Biochemist: The target is a DUF7344 domain-containing protein from Halomicroarcula: MAAQRSEPGPDELPERVVSDFLSADTCRVALSILDERGEPMVVEDLATAVVAARDDVAASDVTDGDRAAVCEELYDEHIPKLTATGVLSYDSMLGTVTLLRRGLVGRGRA

The starting antibody Fv, with heavy chain (HC) and light chain (LC) each numbered sequentially, is: VH: QVQLLQSGAELVRPGSSVKISCKASGYTFTDSFIHWVKQRPGQGLEWIGQIDPGTGKTHYNGNFRDKATLTADKSSSTAYMHLSSLTSEDSAVYFCARMDPNRPWLDYWGQGTLVTVSA VL: DIQMTQSPASLSVSVGETVTITCRASENVHLLLIWYQQKQGKSPQLLVYAAFILADGVPSRFSGSGSGTQYSLKINSLQSEDFGSYYCQHQNFRSSTFGAGTKLEIK

Co-folded model of the target and the binder:
């Protein structure tokens, strides 16, 4: 089943896609935060929450440098592949992301 | 029906500048990014940069950071690329192309604008 | 900077043959790998996105495959309208890199 538009049912993504998302700590943590919050987040706020969660610090203790690095990683690597697969929607005017597919982090791989 | 209509061919002298337009229709202009791509005769595609027309934010290929300036006019649904300090290396066809950030690939392309730099 | 190494640079083949074009990225580009077809004198057209998915209207004789840094485009049973140039691309919201292209010529 290579190369054609192989479409799992509306509620499922191919395993290789999910494995790719979860292989990057930033992406996995970001998806967990969005799933837990259940509402749209500004990408910079998501980046702050990711740093805070990874470093076990308060959001107020997150440095501008650490936030900027995660924000860049989100824009360069994660958000585009997540929008391409229908996991997120991105609003370029508001700079926000909204989770469209829940439960990816808690899915576990059986 | 999405269309990107580019301005016509330009014949210009070395050291001058040129401004190429890309008029978008058939979609909400501020919902998608506009990319610019260079293609020299008989050669491949080279990415120049992109603009988000909604915010004005731009990103450039480092090779073009001092060559190209991207702007957008929301009221006319038109993106622009300004090329400065032209040399013979700038003689090429220049394309604009659309990218929906929720479908991040170049799905619609303009017809191309030929720029010829000649003494 | 991500580099895209595309091979072969050109290929002379006959109608009915099967062709494979490869693209190697300097780092993992995940699913952000796209293929374009450009016929002589025309604008590029989207062929494959997300490494595997055919754009609307693209015949099923085209297929994309790969992961990580290694990707391929395959054309089964080449048709006369398939001659032209093919480009791979990595793209995100802030940057893009094209491969150097593969010119597919009639033998």
């Amino acid at each position: 089943m290579a190369a054609q538009r192989s479409e799992p049912g509306p509620d499922e993504l191919p395993e290789r896609v999910v494995s790719d998302f979860l292989s990057a700590d930033t992406c996995r943590v970001a998806l967990s935060i969005l799933d837990e919050r259940g509402e749209p987040m500004v990408v910079e706020d998501l980046a702050t929450a990711v740093v805070a969660a990874r470093d076990d610090v308060a959001a107020s203790d997150v440095t501008d440098g650490d936030r900027a690095a995660v924000c860049e990683e989100l824009y360069d690597e994660h958000i585009p592949k997540l929008t391409a697969t229908g996991v997120l929607s991105y609003d370029s005017m508001l700079g926000t992301v909204t989770l469209l597919r829940r439960g990816l982090v808690g899915r576990g791989r059986a | 029906q999405v269309q990107l209509l580019q301005s016509g061919a330009e014949l210009v002298r070395p050291g001058s500048s040129v401004k190429i337009s890309c008029k978008a229709s058939g979609y909400t202009f501020t919902d998608s990014f506009i990319h610019w791509v260079k293609q020299r005769p008989g050669q491949g595609l080279e990415w120049i940069g992109q603009i988000d027309p909604g915010t004005g934010k731009t990103h450039y290929n480092g090779n073009f950071r001092d060559k190209a300036t991207l702007t957008a006019d929301k009221s006319s649904s038109t993106a622009y690329m300004h090329l400065s300090s032209l040399t013979s290396e700038d003689s090429a066809v220049y394309f604009c192309a659309r990218m929906d950030p929720n479908r991040p690939w170049l799905d619609y392309w303009g017809q191309g604008t030929l720029v010829t730099v000649s003494a | 900077d991500i580099q895209m190494t595309q091979s072969p640079a050109s290929l002379s083949v006959s109608v009915g043959e099967t062709v494979t074009i490869t693209c190697r990225a300097s780092e993992n580009v995940h699913l952000l790998l796209i293929w374009y077809q450009q016929k002589q004198g025309k604008s590029p057209q989207l062929l494959v996105y997300a490494a595997f998915i055919l754009a609307d209207g693209v015949p099923s004789r085209f297929s994309g495959s790969g992961s990580g840094t290694q990707y391929s485009l395959k054309i089964n049973s080449l048709q006369s309208e398939d001659f032209g140039s093919y480009y791979c691309q990595h793209q995100n919201f802030r940057s893009s890199t094209f491969g150097a292209g593969t010119k597919l010529e009639i033998k």

Every structure and binding effect we discuss is computed rather than measured.

Judge the variant with HC p.Asn102Ile and p.Pro104Tyr: does predicted binding drop?

Structural biologist: Yes, it drops sharply. In the starting design, these CDR-H3 residues reach different parts of the target. Asn102 lies against Ser89 and hydrogen-bonds to the Tyr90 backbone on a strand, while Pro104 rests on helical Pro80 and Ala84. Isoleucine has no polar side chain, and tyrosine is bulkier and less constrained than proline. Either could matter, but the variant cannot be placed reliably.

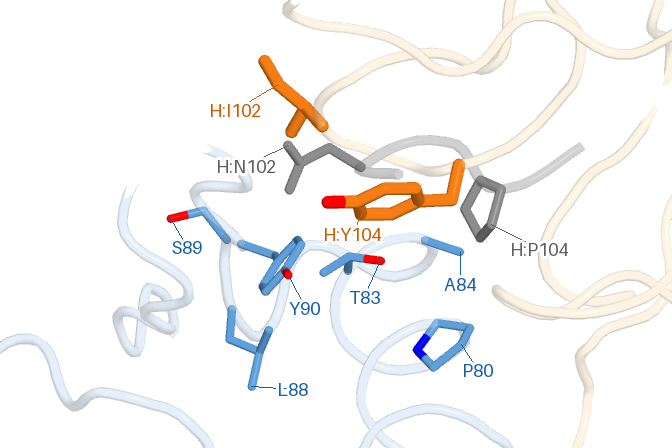
HC p.Asn102Ile and p.Pro104Tyr near target Pro80, Ala84, Ser89 and Tyr90, with old side chains gray, new ones orange and target residues blue. Here and below, any dashes link polar atoms that lie close in one sampled model; the discussion ignores those that don't recur across predictions.

Biochemist: Suppose HC p.Asn102Pro and LC p.Asn92Ser were present. Would we expect a poorer binder?

Structural biologist: Yes, a much poorer one, with no dependable pose. LC Asn92, in CDR-L3, normally hydrogen-bonds to the target's Asp76 backbone and touches Pro80. Serine may be too short for that, and proline at HC 102 cannot donate a hydrogen bond.

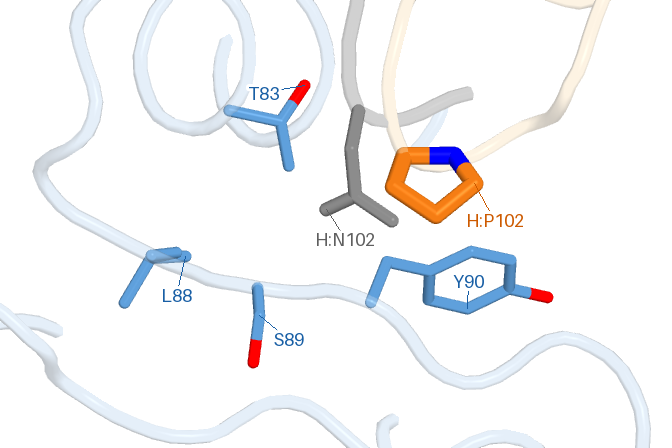
HC p.Asn102Pro beside target Thr83, Leu88, Ser89 and Tyr90.

Biochemist: Is the variant with LC p.Leu31Tyr and p.Phe93Tyr predicted to bind worse?

Structural biologist: No, far better, and it becomes the baseline. In CDR-L1, Tyr31 keeps leucine's contact with target Val17 and extends to Asp20. In CDR-L3, Tyr93 still lies against target Ile79, Pro80 and Tyr90, giving up Tyr75 but hydrogen-bonding to Thr83. The pose shifts: HC Pro101 loses its backbone hydrogen bond to Thr83 and meets target Ser92, while LC Phe52 reaches target Pro14. A ring with a hydroxyl plausibly suits these partly polar surfaces, though neither mutation can take sole credit.

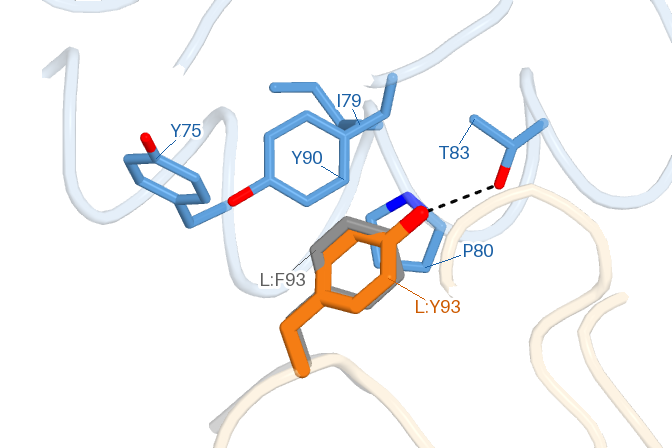
LC p.Phe93Tyr among target Tyr75, Ile79, Pro80, Thr83 and Tyr90.

Biochemist: Judge HC p.Asn102Trp with LC p.Asn92Phe: does modelled binding fall?

Structural biologist: Yes, steeply. Both baseline asparagines hydrogen-bond to the target's backbone, at Tyr90 and Asp76 respectively. Large aromatic groups probably cannot reproduce those close polar contacts, although no trustworthy pose emerges to show it.

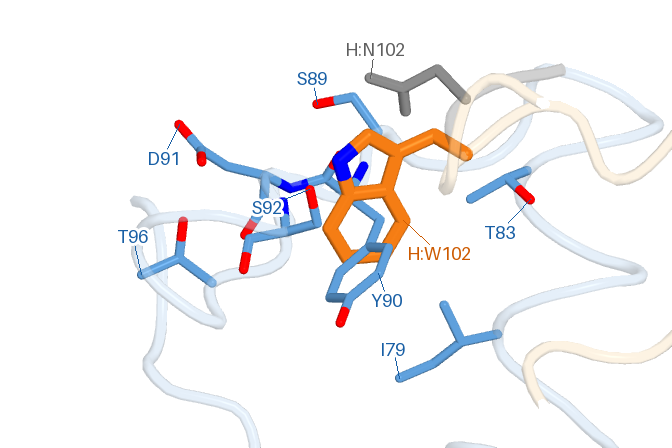
HC p.Asn102Trp, overlaid on the baseline pose, near target Thr83, Ser89, Tyr90 and Asp91.

Biochemist: Suppose we had LC p.Leu32Phe and p.Arg94Tyr. Would predicted binding be poorer?

Structural biologist: Yes, much poorer. Phe32, in CDR-L1, touches target Pro80 and Lys81 just as leucine does. Tyr94, in CDR-L3, rests against target Tyr75, giving up arginine's salt bridges to Glu72 and Asp76. The lost charge pairing or the extra bulk at LC 32 could contribute, but this pair doesn't separate them.

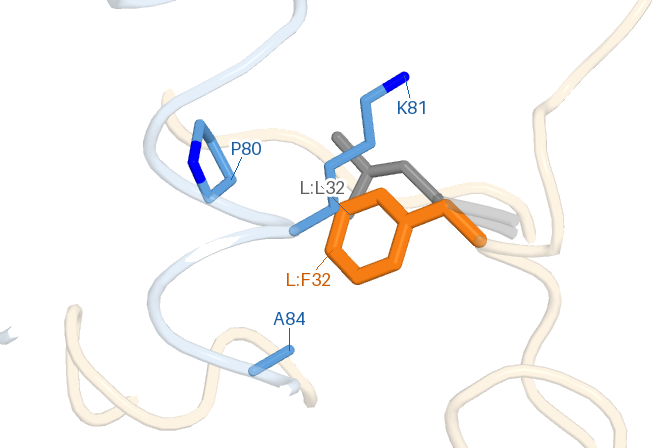
LC p.Leu32Phe beside target Pro80, Lys81 and Ala84.

Biochemist: Is the variant with HC p.Pro101Arg and LC p.Phe52Ile expected to bind worse?

Structural biologist: Yes, far worse. In CDR-H3, Pro101 sits against target Tyr90 and Ser92. Arginine hydrogen-bonds to Ser92 and reaches Met93, but leaves Tyr90. In CDR-L2, Phe52 covers target Pro14 and Val17, whereas isoleucine touches only Pro14. New polar contacts apparently don't make up for the lost nonpolar ones, and the loop may also miss proline's rigidity.

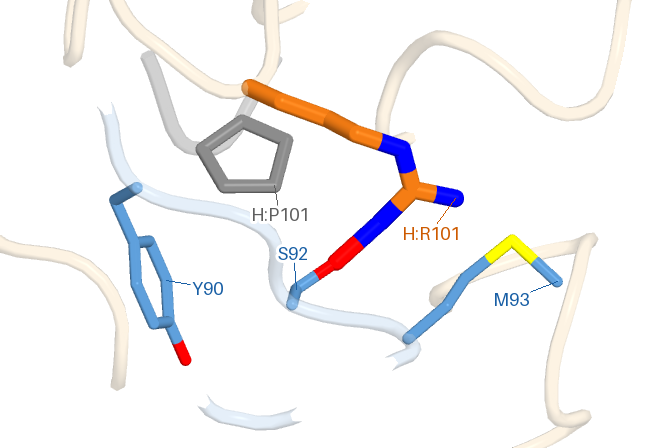
HC p.Pro101Arg near target Tyr90, Ser92 and Met93.

Biochemist: Judge LC p.Tyr31Glu with p.Tyr93Asn: does computed binding weaken?

Structural biologist: Yes, greatly. Glu31 forms a salt bridge with target Lys81, but loses Val17 and puts a negative charge beside Asp20. Asn93 only grazes target Tyr90, abandoning Ile79, Pro80 and Thr83. The pose shifts, and LC His30 loses its hold on target Asp20 and Lys81. Charge repulsion and an uncovered hydrophobic patch are both plausible causes.

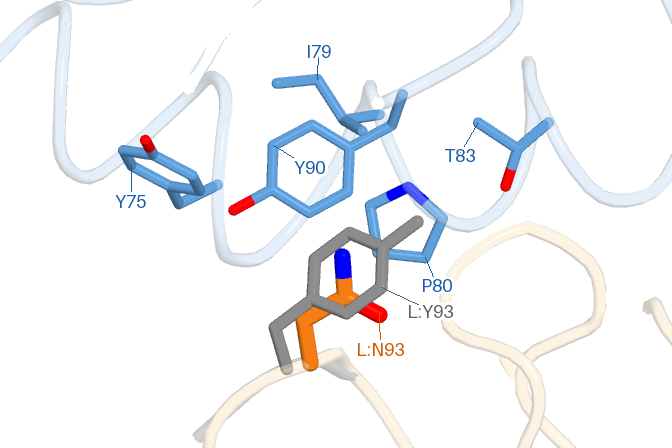
LC p.Tyr93Asn with target Tyr75, Ile79, Pro80, Thr83 and Tyr90.

Biochemist: Suppose HC p.Phe33Trp and LC p.Tyr93Leu were present. Would the model give us a poorer binder?

Structural biologist: Yes, a poorer one. In CDR-H1, Trp33 keeps phenylalanine's contact with target Ser92 and adds a hydrogen bond to it. Leu93 touches target Tyr75, Ile79 and Tyr90, but loses Pro80 and the hydrogen bond to Thr83. LC Arg94 also loses its salt bridge to target Glu72. Leucine may be only a partial substitute for the ring.

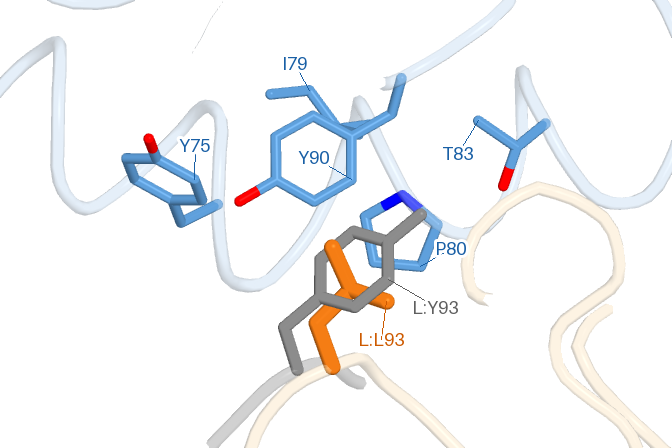
LC p.Tyr93Leu among target Tyr75, Ile79, Pro80, Thr83 and Tyr90.

Biochemist: Is the variant with LC p.Tyr31Met and p.Tyr93Asp going to bind worse in the predictions?

Structural biologist: Yes, far worse, and its placement is uncertain. Methionine lacks the ring that spans target Val17 and Asp20. Aspartate would bring a charge to the largely nonpolar surface of target Ile79, Pro80 and Tyr90, where shedding its water is likely to be costly.

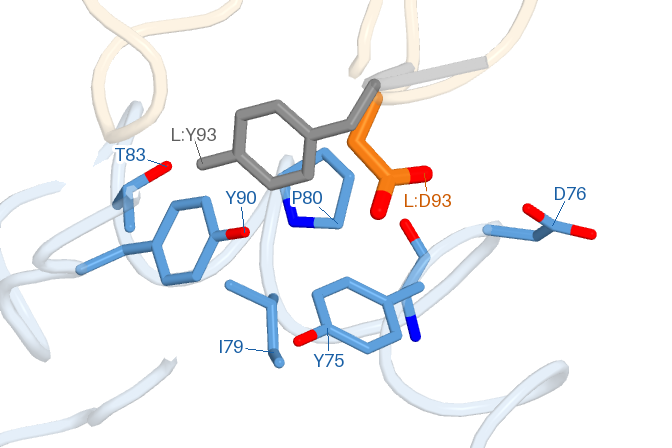
LC p.Tyr93Asp, overlaid on the baseline pose, near target Asp76, Ile79, Pro80 and Tyr90.

Biochemist: Judge HC p.Asn102Tyr with LC p.Tyr49Phe: does predicted binding drop?

Structural biologist: Yes, heavily, leaving no reliable arrangement to inspect. LC Tyr49, a framework residue, only brushes target Ala84 in the baseline, and phenylalanine merely removes its hydroxyl. I suspect the loss of HC Asn102's hydrogen bond to the target strand more, but that is an inference.

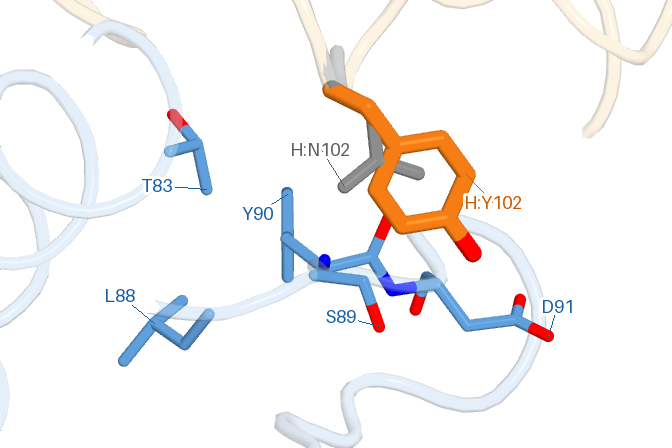
HC p.Asn102Tyr, overlaid on the baseline pose, beside target Leu88, Ser89, Tyr90 and Asp91.

Biochemist: Suppose it carried HC p.Pro104Tyr and LC p.Phe52Trp. Would we expect poorer binding?

Structural biologist: Yes, poorer. Trp52 covers the same target Pro14 and Val17 as phenylalanine. Tyr104 touches target Pro80 instead of proline's Thr83 and Ala84. HC Trp105 also leaves Ala84, HC Pro101 leaves target Ser92, and LC Asn92 loses its backbone hydrogen bond. Compact proline may help seat CDR-H3 against the helix.

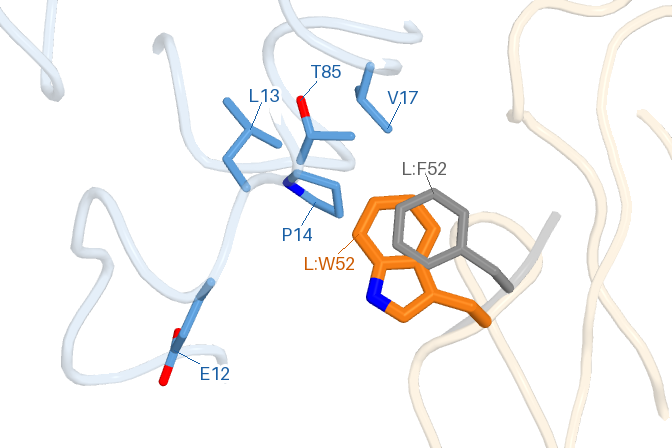
LC p.Phe52Trp near target Leu13, Pro14, Val17 and Thr85.

Biochemist: Is the variant with LC p.Leu32Asn and p.Gln91Leu predicted to bind worse?

Structural biologist: No, better, so both mutations join the baseline. Asn32 keeps leucine's contacts with target Pro80 and Lys81 and adds hydrogen bonding to the backbone of Glu77 and Lys81. LC 91, in CDR-L3, only skims Pro80 before and after. LC Tyr31 takes over from LC His30 in hydrogen-bonding to target Asp20 and also meets Phe21, while LC Tyr49 settles against Ala84. The new amide is an attractive explanation, but Leu91 could help by shaping the loops.

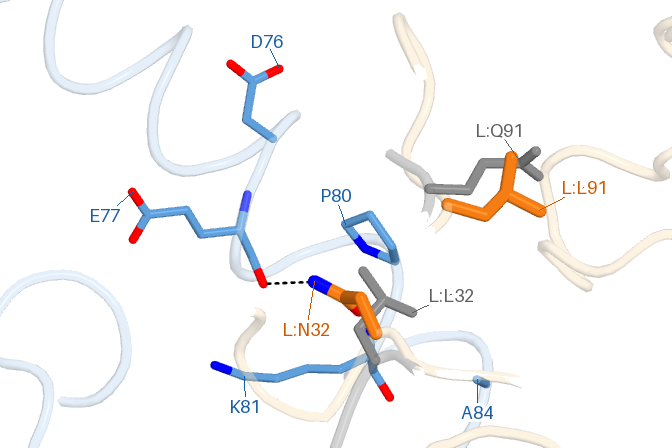
LC p.Leu32Asn and p.Gln91Leu beside target Glu77, Pro80, Lys81 and Ala84.

Biochemist: Judge HC p.Asn102Leu with LC p.Asn92Leu: does modelled binding decline?

Structural biologist: Yes, sharply. The antibody adopts a different pose, with HC Leu102 against target Val17, Asp20 and Phe21, and LC Leu92 against Asp11. Leucine is close to asparagine in size but has no amide, which suggests that the hydrogen bonds to the target's Tyr90 and Asp76 backbone help set the original orientation.

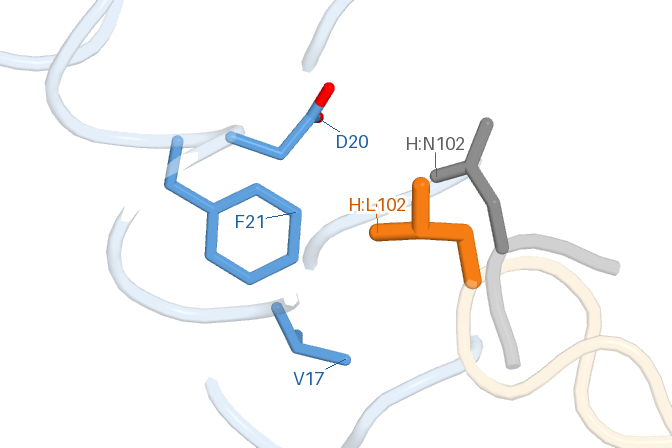
HC p.Asn102Leu near target Val17, Asp20 and Phe21, with the baseline antibody overlaid on the variant's pose.

Biochemist: Suppose LC p.His30Trp and p.Arg94Tyr were present. Would the predicted binding suffer?

Structural biologist: No, it is about as good as before, and the baseline stays. In CDR-L1, Trp30 preserves histidine's hydrogen bond to target Glu77 and adds contact with Ala24 and Lys81. Tyr94 trades the salt bridges to target Glu72 and Asp76 for contact with Tyr75 and Asp76. A gain may offset a loss, or both may be neutral. Either way, those salt bridges look dispensable here, which casts more suspicion on LC p.Leu32Phe in the earlier pairing.

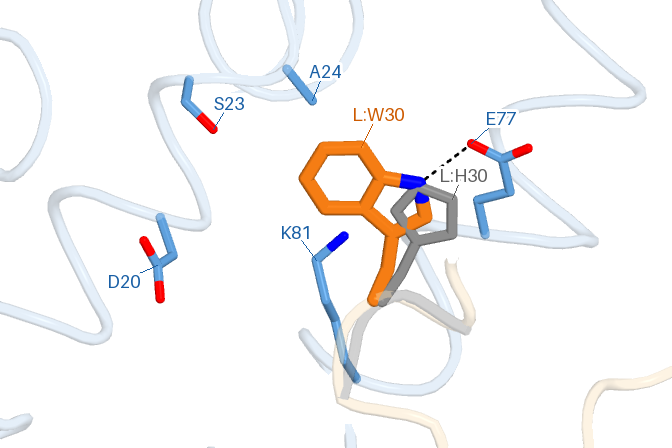
LC p.His30Trp near target Asp20, Ala24, Glu77 and Lys81.

Biochemist: Is the variant with HC p.Trp105Leu and LC p.Ile53Leu expected to bind worse?

Structural biologist: Yes, far worse. In CDR-L2, Leu53 touches target Thr85 as isoleucine does. In CDR-H3, Trp105 lies against target Ala84, but leucine makes no lasting contact. Although HC Arg103 now reaches Ala84, HC Pro101 loses target Tyr90 and Ser92, and HC Asn102 loses Ser89. The tryptophan may therefore brace the whole loop.

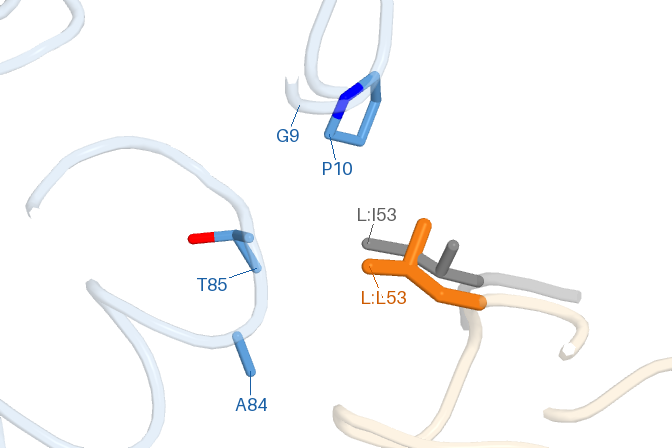
LC p.Ile53Leu near target Gly9, Pro10, Ala84 and Thr85.

Biochemist: Judge HC p.Asn102Thr with LC p.His30Lys: does computed binding drop?

Structural biologist: Yes, a long way, with no convincing pose. Threonine is polar, but its short, branched side chain may not reach the target's Tyr90 backbone as asparagine does. Lysine could in principle pair with histidine's partner, target Glu77, though it would also approach the like charge of Lys81.

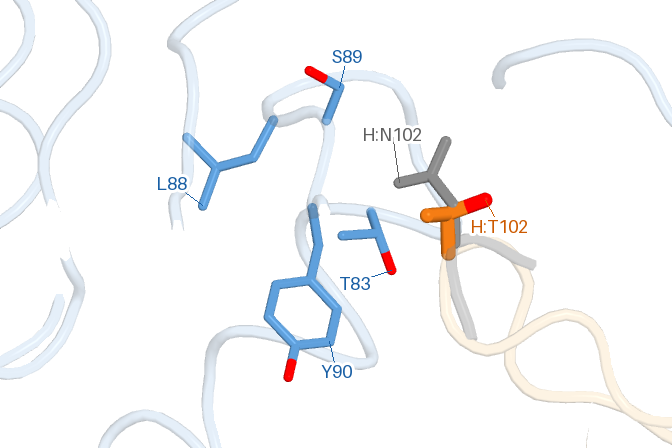
HC p.Asn102Thr, overlaid on the baseline pose, beside target Thr83, Leu88, Ser89 and Tyr90.

Biochemist: Suppose we had HC p.Asn102Ser and LC p.Asn92Tyr. Would the predictions show a poorer binder?

Structural biologist: Yes, a far poorer one, whose position remains unresolved. Both replacements can hydrogen-bond, but serine is shorter than asparagine and tyrosine much longer. Bonding to the target backbone at Tyr90 and Asp76 probably needs the right reach as well as polarity.

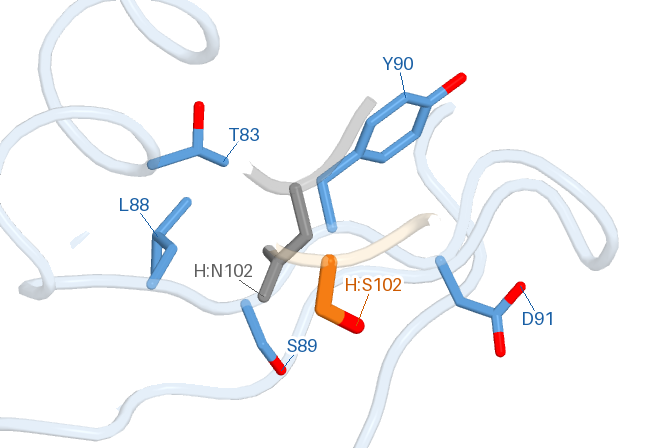
HC p.Asn102Ser near target Leu88, Ser89, Tyr90 and Asp91.

Biochemist: Is the variant with HC p.Asp107Ser and LC p.Tyr93Asp predicted to bind worse?

Structural biologist: Yes, far worse, and it cannot be placed with any certainty. HC Asp107, in CDR-H3, has no persistent target contact, though it may support the loop. LC Tyr93 now covers target Tyr75, Ile79, Pro80 and Tyr90, so a small charged replacement is the likelier cause, consistent with the earlier aspartate there.

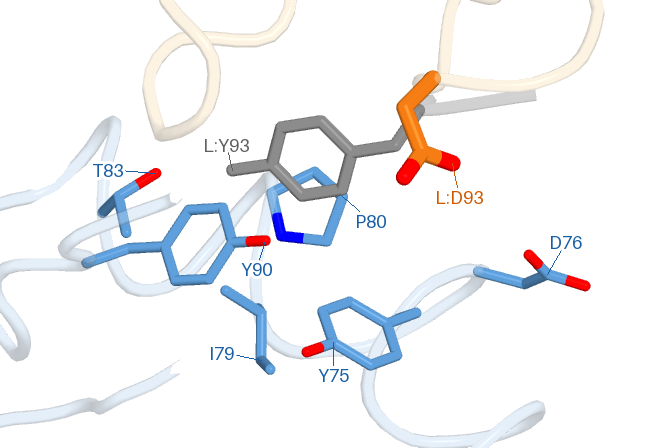
LC p.Tyr93Asp, overlaid on the baseline pose, among target Tyr75, Ile79, Pro80 and Tyr90.

Biochemist: Which design comes out best overall?

Structural biologist: The one with LC p.Leu31Tyr, p.Leu32Asn, p.Gln91Leu and p.Phe93Tyr. It is predicted to bind far better than the starting antibody, with a confidently modelled interface.

Its sequence is: VH: QVQLLQSGAELVRPGSSVKISCKASGYTFTDSFIHWVKQRPGQGLEWIGQIDPGTGKTHYNGNFRDKATLTADKSSSTAYMHLSSLTSEDSAVYFCARMDPNRPWLDYWGQGTLVTVSA VL: DIQMTQSPASLSVSVGETVTITCRASENVHYNLIWYQQKQGKSPQLLVYAAFILADGVPSRFSGSGSGTQYSLKINSLQSEDFGSYYCQHLNYRSSTFGAGTKLEIK

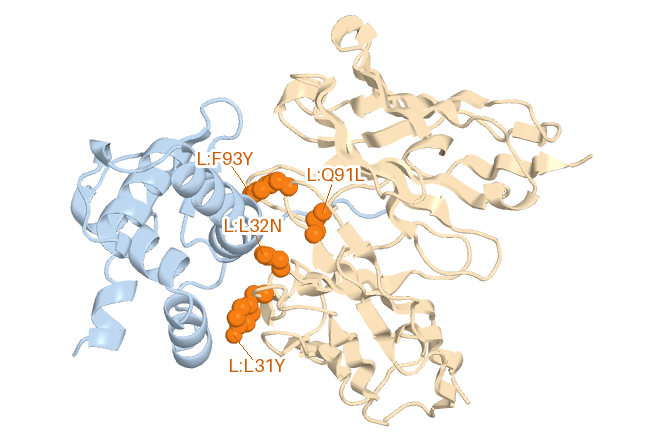
The whole final complex, with the target pale blue, the antibody pale orange and side chains that differ from the start as orange spheres.

Biochemist: What does this target want from a binder?

Structural biologist: The predictions favor small amides that meet its backbone: HC Asn102 at target Tyr90, LC Asn92 at Asp76, and LC Asn32 at Glu77 and Lys81. They also favor aromatic rings over its nonpolar patches: LC Tyr93 on target Tyr75, Ile79, Pro80 and Tyr90, LC Tyr31 across Val17, Asp20 and Phe21, and LC Phe52 on Pro14 and Val17. In CDR-H3, they favor keeping Pro101 against target Tyr90, and Pro104 and Trp105 against Ala84. LC 30 and 94 appear more flexible, tolerating tryptophan and tyrosine together.

They disfavor replacing HC Asn102 or LC Asn92, putting small polar or acidic residues at LC 93, placing a negative charge beside target Asp20, and probably adding bulk at LC 32 or HC 104. Since every variant changes a pair of residues, these preferences for individual positions remain inferences.